Biochemist: The target is a co-chaperone DjlA N-terminal domain-containing protein, or possibly one domain of it: MLNSEKIGNEFYQNLGKLFYAVAMADNNVRPIEIKRLRKYVRQHWLDIDEVEDEFHTDAAYQIEIVFDWLNGEEKYSEEYFKEFKEFYKEHPEKFTEPIKKLVVETAESIAKSFAGKNRSEMLAIFKLKQLFNH

The starting design is an 86-residue minibinder: SNDENWRLIQKYRRAKKEDQKKYVKEIVKRIREVKDLDDLILFLWMAKMLMTEEDFEKFKKEVLEIFKKSKNKRLIKILKRVFELN

Where do they meet?

Structural biologist: Mainly along the target helix from Asp58 to Glu73, where Tyr61, Ile65 and Trp69 sit among acidic residues, and at the flanking loops. The binder presents its first, third and fifth helices. Every structure and binding effect here, however plausible, is computed rather than measured.

Biochemist: The first trial is p.Leu42Arg, in binder helix 3, where leucine rests on target Ile65 and Trp69. Might it be expected to bind more poorly?

Structural biologist: No; binding should be similar, and the starting design remains the current lead. The binder docks differently, with the arginine against target Tyr61 and near the target's own Arg42. A salt bridge to target Glu64 may offset that repulsion.

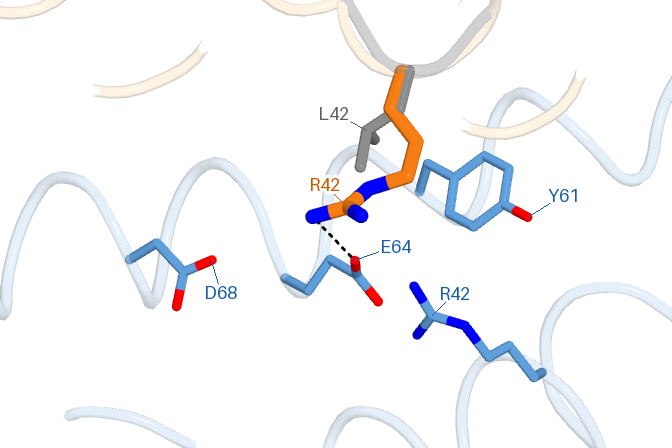
Close-up of p.Leu42Arg with target Arg42, Tyr61, Glu64 and Asp68, showing the old side chain in gray, the new in orange and target residues in blue. The close-ups each come from a single predicted structure, whose polar contacts are dashed; the discussion ignores those that don't recur across predictions.

Biochemist: Take p.Leu42Arg + p.Trp45Leu. Trp45, also in helix 3, lies against target Asp68 and Trp69. Stronger binder, weaker binder, or no change?

Structural biologist: Much weaker, by prediction. No reliable docking emerges, perhaps because two neighboring supports for target Trp69 change at once.

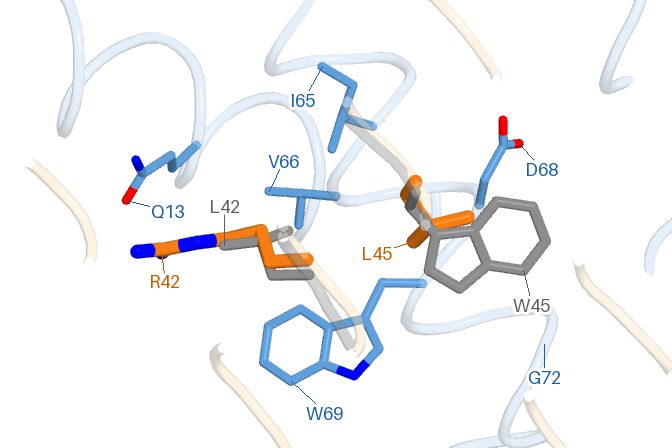
Overlay of p.Leu42Arg + p.Trp45Leu with target Ile65, Asp68 and Trp69.

Biochemist: Now p.Trp6Gln + p.Arg14Tyr, in helix 1. Trp6 covers target Asp58, Ala59, Gln62 and Ile65; Arg14 hydrogen-bonds to target Thr57 and the Glu54 backbone. Which way does binding move?

Structural biologist: Sharply downward in the prediction, with no dependable placement. Losing either the broad ring or the hydrogen bonds could be responsible.

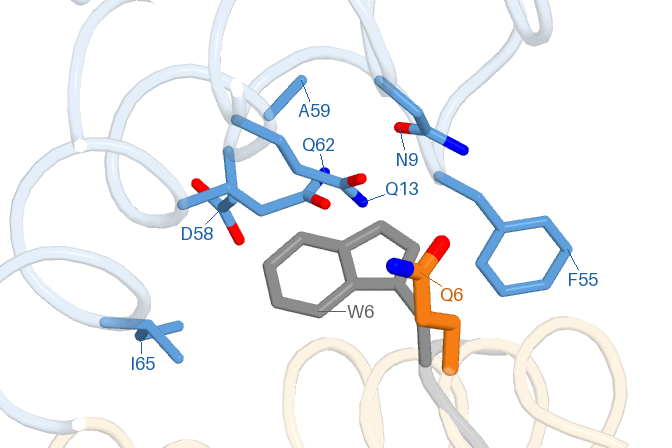
Overlay of p.Trp6Gln with target Asp58, Ala59, Gln62 and Ile65.

Biochemist: Is binding better after p.Trp6Gln + p.Leu50Asn, or not? Leu50, in helix 3, touches target Tyr61.

Structural biologist: Not. It's predicted to be far worse, and the arrangement is uncertain. Both substitutions replace hydrophobic surface with an amide. Trp6 is a suspect in both trials that remove it, but neither isolates it.

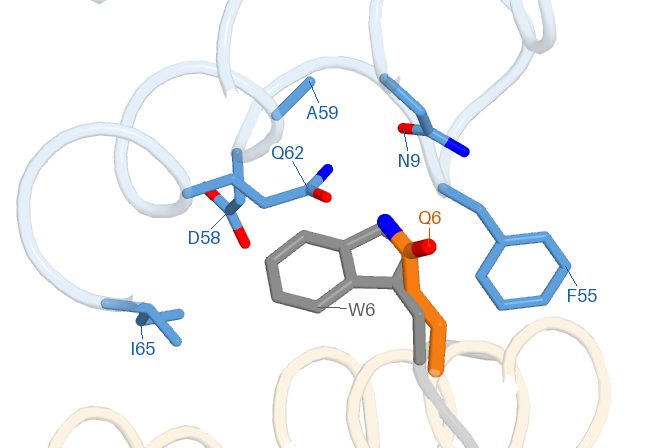
Overlay of p.Trp6Gln with target Phe55, Asp58, Gln62 and Ile65.

Biochemist: Is the effect of p.Trp45Leu alone, beside target Asp68 and Trp69, positive, negative or null?

Structural biologist: Strongly negative for predicted affinity. The binder finds no convincing position, suggesting that this design depends on the larger ring's packing.

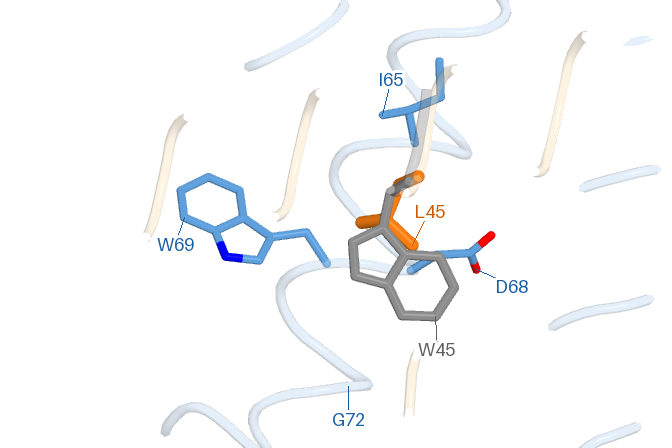
Overlay of p.Trp45Leu with target Ile65, Asp68 and Trp69.

Biochemist: Next is p.Leu42Glu + p.Arg81Phe. Leu42 meets target Ile65 and Trp69; Arg81, in helix 5, bonds to the target's Gly72 backbone and pairs with its Glu74. Should we expect poorer binding?

Structural biologist: Yes, much poorer, with no trustworthy model of the complex. A carboxylate plausibly suits that hydrophobic patch badly, though the phenylalanine could contribute.

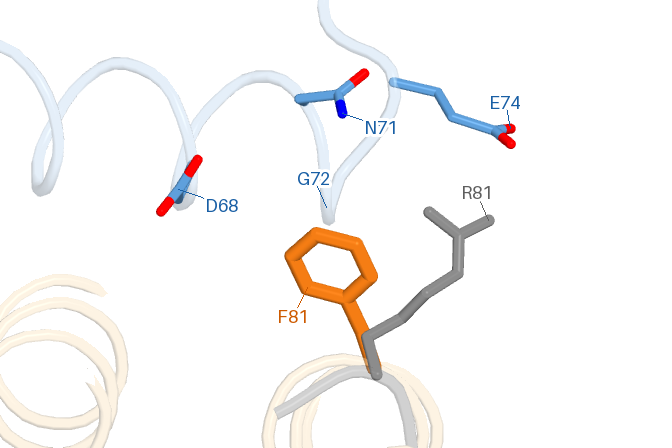
Overlay of p.Arg81Phe with target Asp68, Gly72 and Glu74.

Biochemist: Asp38, in helix 3, touches target Trp69 and sits near the like-charged Glu73. Is p.Asp38Tyr stronger, weaker or unchanged?

Structural biologist: It's expected to be far weaker, and it doesn't dock convincingly. Tyrosine may be too bulky here, outweighing any relief from repulsion.

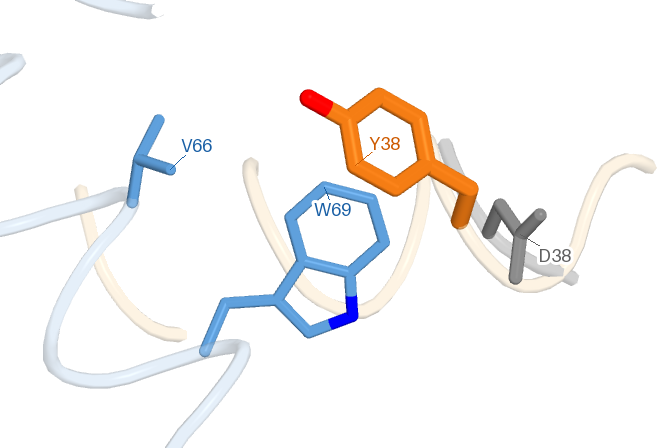
Overlay of p.Asp38Tyr with target Val66 and Trp69.

Biochemist: Which direction for p.Arg81Leu, at the arginine linked to target Gly72 and Glu74?

Structural biologist: Upward: predicted binding improves, making this the current lead. Leucine lies against target Gly72. Binder Trp6 gains target Asn9 and binder Met49 gains target Tyr61, while binder Arg14 loses its bond to target Thr57. The exposed salt bridge may have been worth less than this resettled packing.

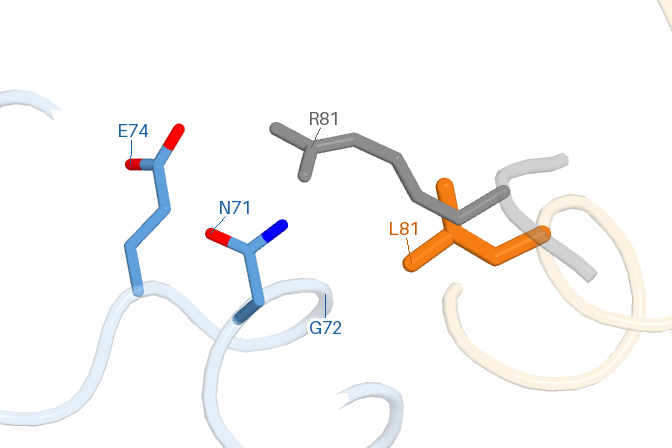
Close-up of p.Arg81Leu with target Asn71, Gly72 and Glu74.

Biochemist: Glu53, in binder helix 4, has no lasting contact with the target. Is binding better after p.Glu53Lys?

Structural biologist: Better, yes, as modelled, and it joins the current lead. Lysine makes no lasting contact either, so contacts don't explain this. Long-range attraction to the acidic site is one possibility.

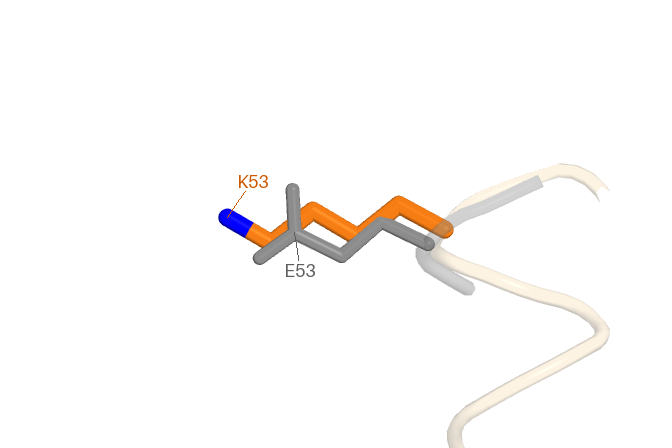
Close-up of p.Glu53Lys, with no target residue near enough to draw.

Biochemist: In this lead, Leu42 touches target Ile65, Val66 and Trp69. Is p.Leu42Arg positive, negative or null here?

Structural biologist: Heavily negative, by prediction. The binder again shifts, putting the arginine by target Tyr61 and Arg42, but without the Glu64 salt bridge. It apparently gives up good packing without compensation.

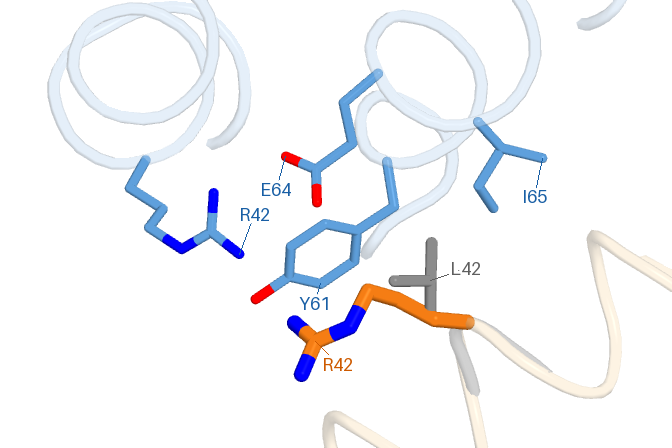
Overlay of p.Leu42Arg with target Arg42, Tyr61, Glu64 and Ile65.

Biochemist: Consider p.Leu42Arg + p.Met49Tyr. Met49, in helix 3, contacts target Tyr61, Glu64 and Ile65. Might this bind more poorly?

Structural biologist: Yes, far poorer binding is expected. In an altered orientation, the arginine again approaches target Arg42 and Tyr61, while the tyrosine lands on target Gln13, Val66 and Trp69. The arginine alone does comparable harm, so this says little about tyrosine.

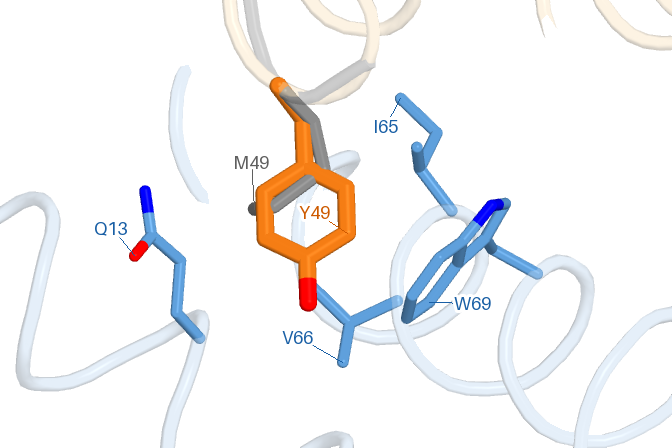
Overlay of p.Met49Tyr with target Gln13, Val66 and Trp69.

Biochemist: Sort p.Trp45Leu on this lead, where the ring still meets target Asp68 and Trp69: stronger, weaker or no change?

Structural biologist: A much weaker predicted binder. It moves so that the leucine meets target Phe126, suggesting the tryptophan still helps hold it in place.

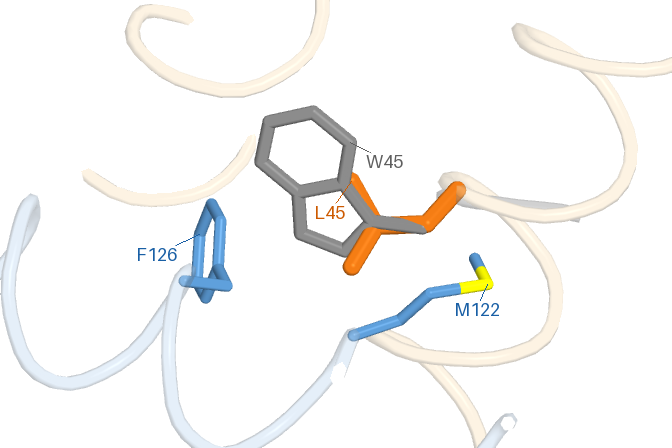
Overlay of p.Trp45Leu with target Met122 and Phe126.

Biochemist: Now p.Met49Tyr + p.Ile78Ala. Met49 lies on target Tyr61, Glu64 and Ile65, and Ile78, in helix 5, on target Glu73. Which way does binding go?

Structural biologist: Upward, the model says, and both enter the current lead. Tyrosine packs against target Glu64, Ile65 and Asp68, hydrogen-bonding to both acids. Alanine loses contact, but binder Lys77 reaches target Glu74 and the Gly72 backbone. Binder Met46 and Leu50 release target Ile65 and Tyr61, respectively. The tyrosine's bonds are an appealing explanation, but the credit can't be divided.

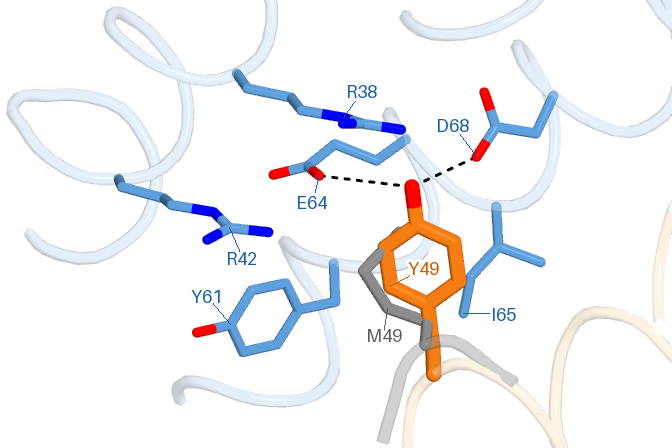
Close-up of p.Met49Tyr with target Tyr61, Glu64, Ile65 and Asp68.

Biochemist: Is binding better after p.Trp45Leu + p.Leu81Asn, or not? Trp45 contacts target Asp68 and Trp69, and Leu81 target Gly72.

Structural biologist: Better, yes, in the prediction, so both are carried forward. Leu45 keeps the tryptophan's partners, while Asn81 only grazes target Gly72. Binder Asp38 now hydrogen-bonds to target Trp69 and binder Leu50 meets target Asp58, though binder Lys77 loses its backbone bond. Perhaps Tyr49 now anchors the helix well enough to permit a smaller residue at 45, but neither substitution is isolated on this lead.

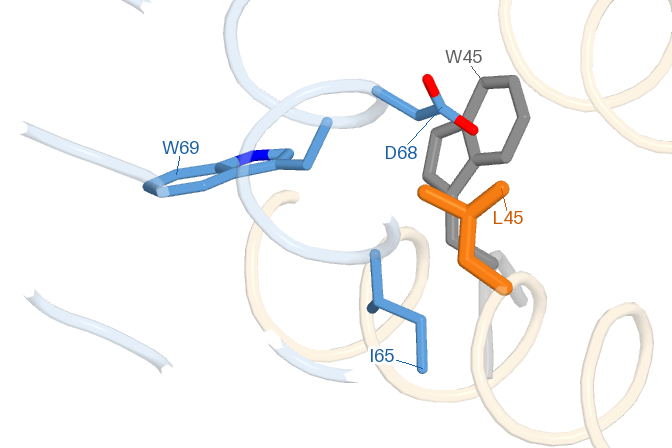
Close-up of p.Trp45Leu with target Ile65, Asp68 and Trp69.

Biochemist: Take p.Arg13Met + p.Arg74Gly. Arg13, in helix 1, leans on target Phe55 and pairs with Asp58. Arg74, in helix 5, pairs with target Glu73, near Lys75. Positive, negative or null?

Structural biologist: Strongly negative for computed affinity, with no settled docking. Salt bridges at both ends of the site are removed, and glycine may also loosen the helix.

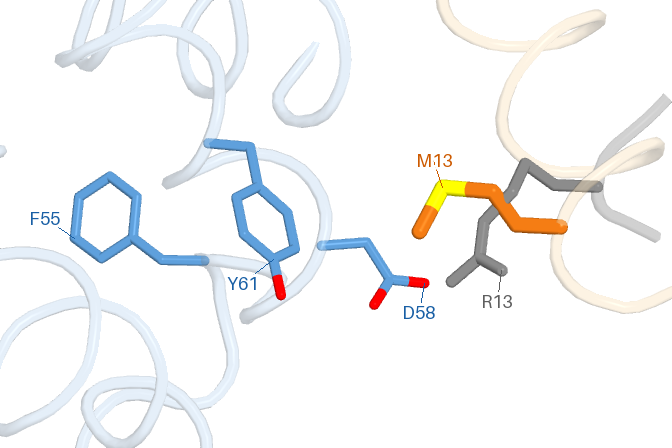
Close-up of p.Arg13Met with target Phe55, Asp58 and Tyr61.

Biochemist: Might p.Arg74Lys, at that same partner of target Glu73, be expected to bind more poorly?

Structural biologist: Yes, much more poorly. Lysine keeps the charge but holds no stable target contact. Arginine's reach and forked, hydrogen-bonding tip probably matter.

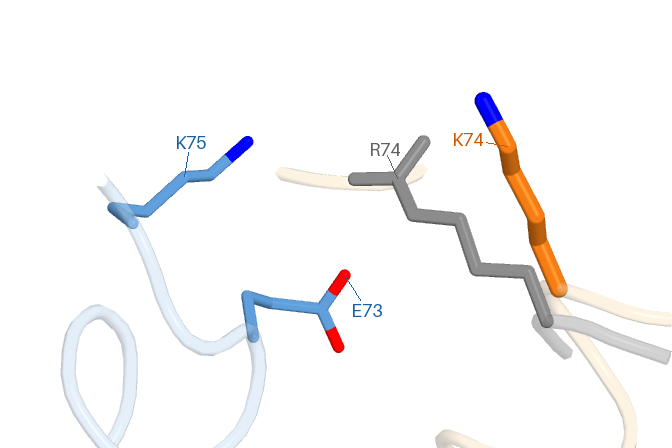
Close-up of p.Arg74Lys with target Glu73 and Lys75.

Biochemist: And p.Gln10Leu + p.Arg74Lys? Gln10, in helix 1, touches and hydrogen-bonds to target Asp58. Stronger, weaker or unchanged?

Structural biologist: Far weaker, by prediction. Leucine touches Asp58 without the bond, lysine stays disengaged, and binder Arg14 loses a salt bridge to target Asp53. The lysine alone could account for the drop, so leucine's effect is unclear.

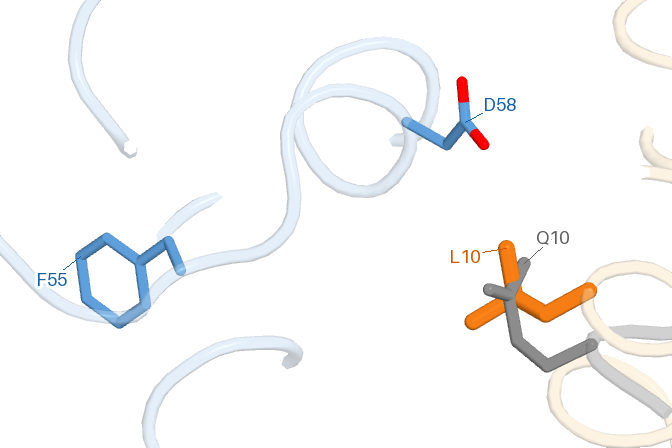
Close-up of p.Gln10Leu with target Phe55 and Asp58.

Biochemist: Tyr49 lies across target Tyr61, Glu64, Ile65 and Asp68, bonding to both acids. Which direction for p.Tyr49Leu?

Structural biologist: Steeply downward for predicted binding, with no reliable placement. Leucine has neither the ring nor the hydroxyl, so hydrophobicity alone seems insufficient.

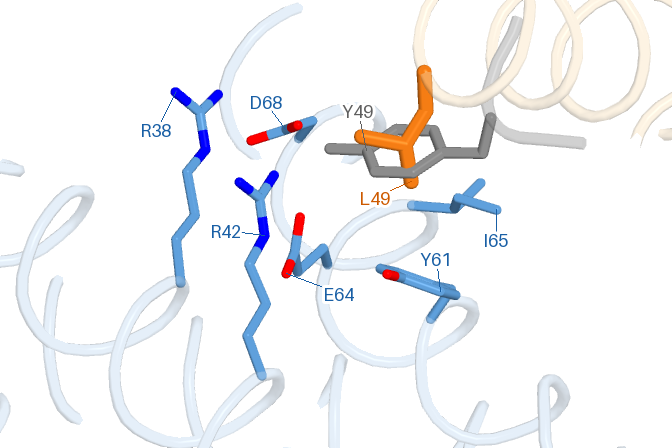
Close-up of p.Tyr49Leu with target Tyr61, Glu64, Ile65 and Asp68.

Biochemist: Is binding better after p.Tyr49Gln, at the same position, or not?

Structural biologist: Not. It's predicted to be far worse. Glutamine touches target Tyr61 and Ile65 but bonds to neither acid. Binder Arg7 gains a salt bridge to target Glu5, while the links from binder Arg14 to target Asp53 and binder Asp38 to target Trp69 disappear. This lead seems to need packing and hydrogen bonding together.

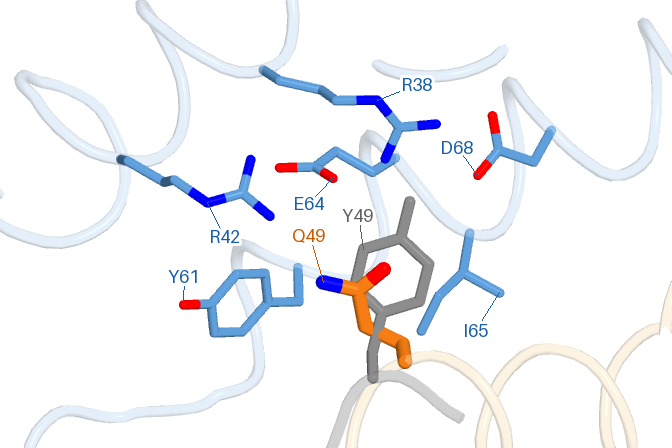
Close-up of p.Tyr49Gln with target Tyr61, Glu64, Ile65 and Asp68.

Biochemist: Which design comes out best overall?

Structural biologist: The one carrying p.Trp45Leu + p.Met49Tyr + p.Glu53Lys + p.Ile78Ala + p.Arg81Asn. Its interface is confidently modelled, and it's predicted to bind far better than the start: SNDENWRLIQKYRRAKKEDQKKYVKEIVKRIREVKDLDDLILFLLMAKYLMTKEDFEKFKKEVLEIFKKSKNKRLIKALKNVFELN

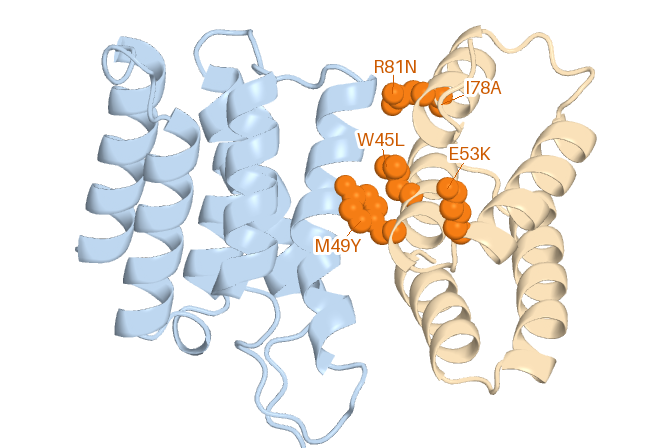
The whole final complex, with the target pale blue, the binder pale orange and side chains that differ from the start as orange spheres.

Biochemist: So what does this target want from a binder?

Structural biologist: The predictions favor a hydrophobic center with well-placed polar partners around it. On binder helix 3, Ile41, Leu42 and Leu45 cover target Trp69, with the small Asp38 bonding to it. Tyr49 supplies a ring against target Ile65 and a hydroxyl for Glu64 and Asp68. At one end, binder Arg74 pairs with target Glu73. At the other, binder Trp6, Gln10 and Arg13 surround target Asp58, and binder Arg14 pairs with target Asp53, though none of those is tested singly. Away from the contacts, lysine is preferred to glutamate at binder position 53, and position 81 needs no salt bridge.

In the binder, the predictions argue against charge at 42, tyrosine at 38, lysine at 74, and leucine or glutamine in place of Tyr49. Shrinking Trp45 depends on context: it is favored only with Tyr49, Ala78 and Asn81 present.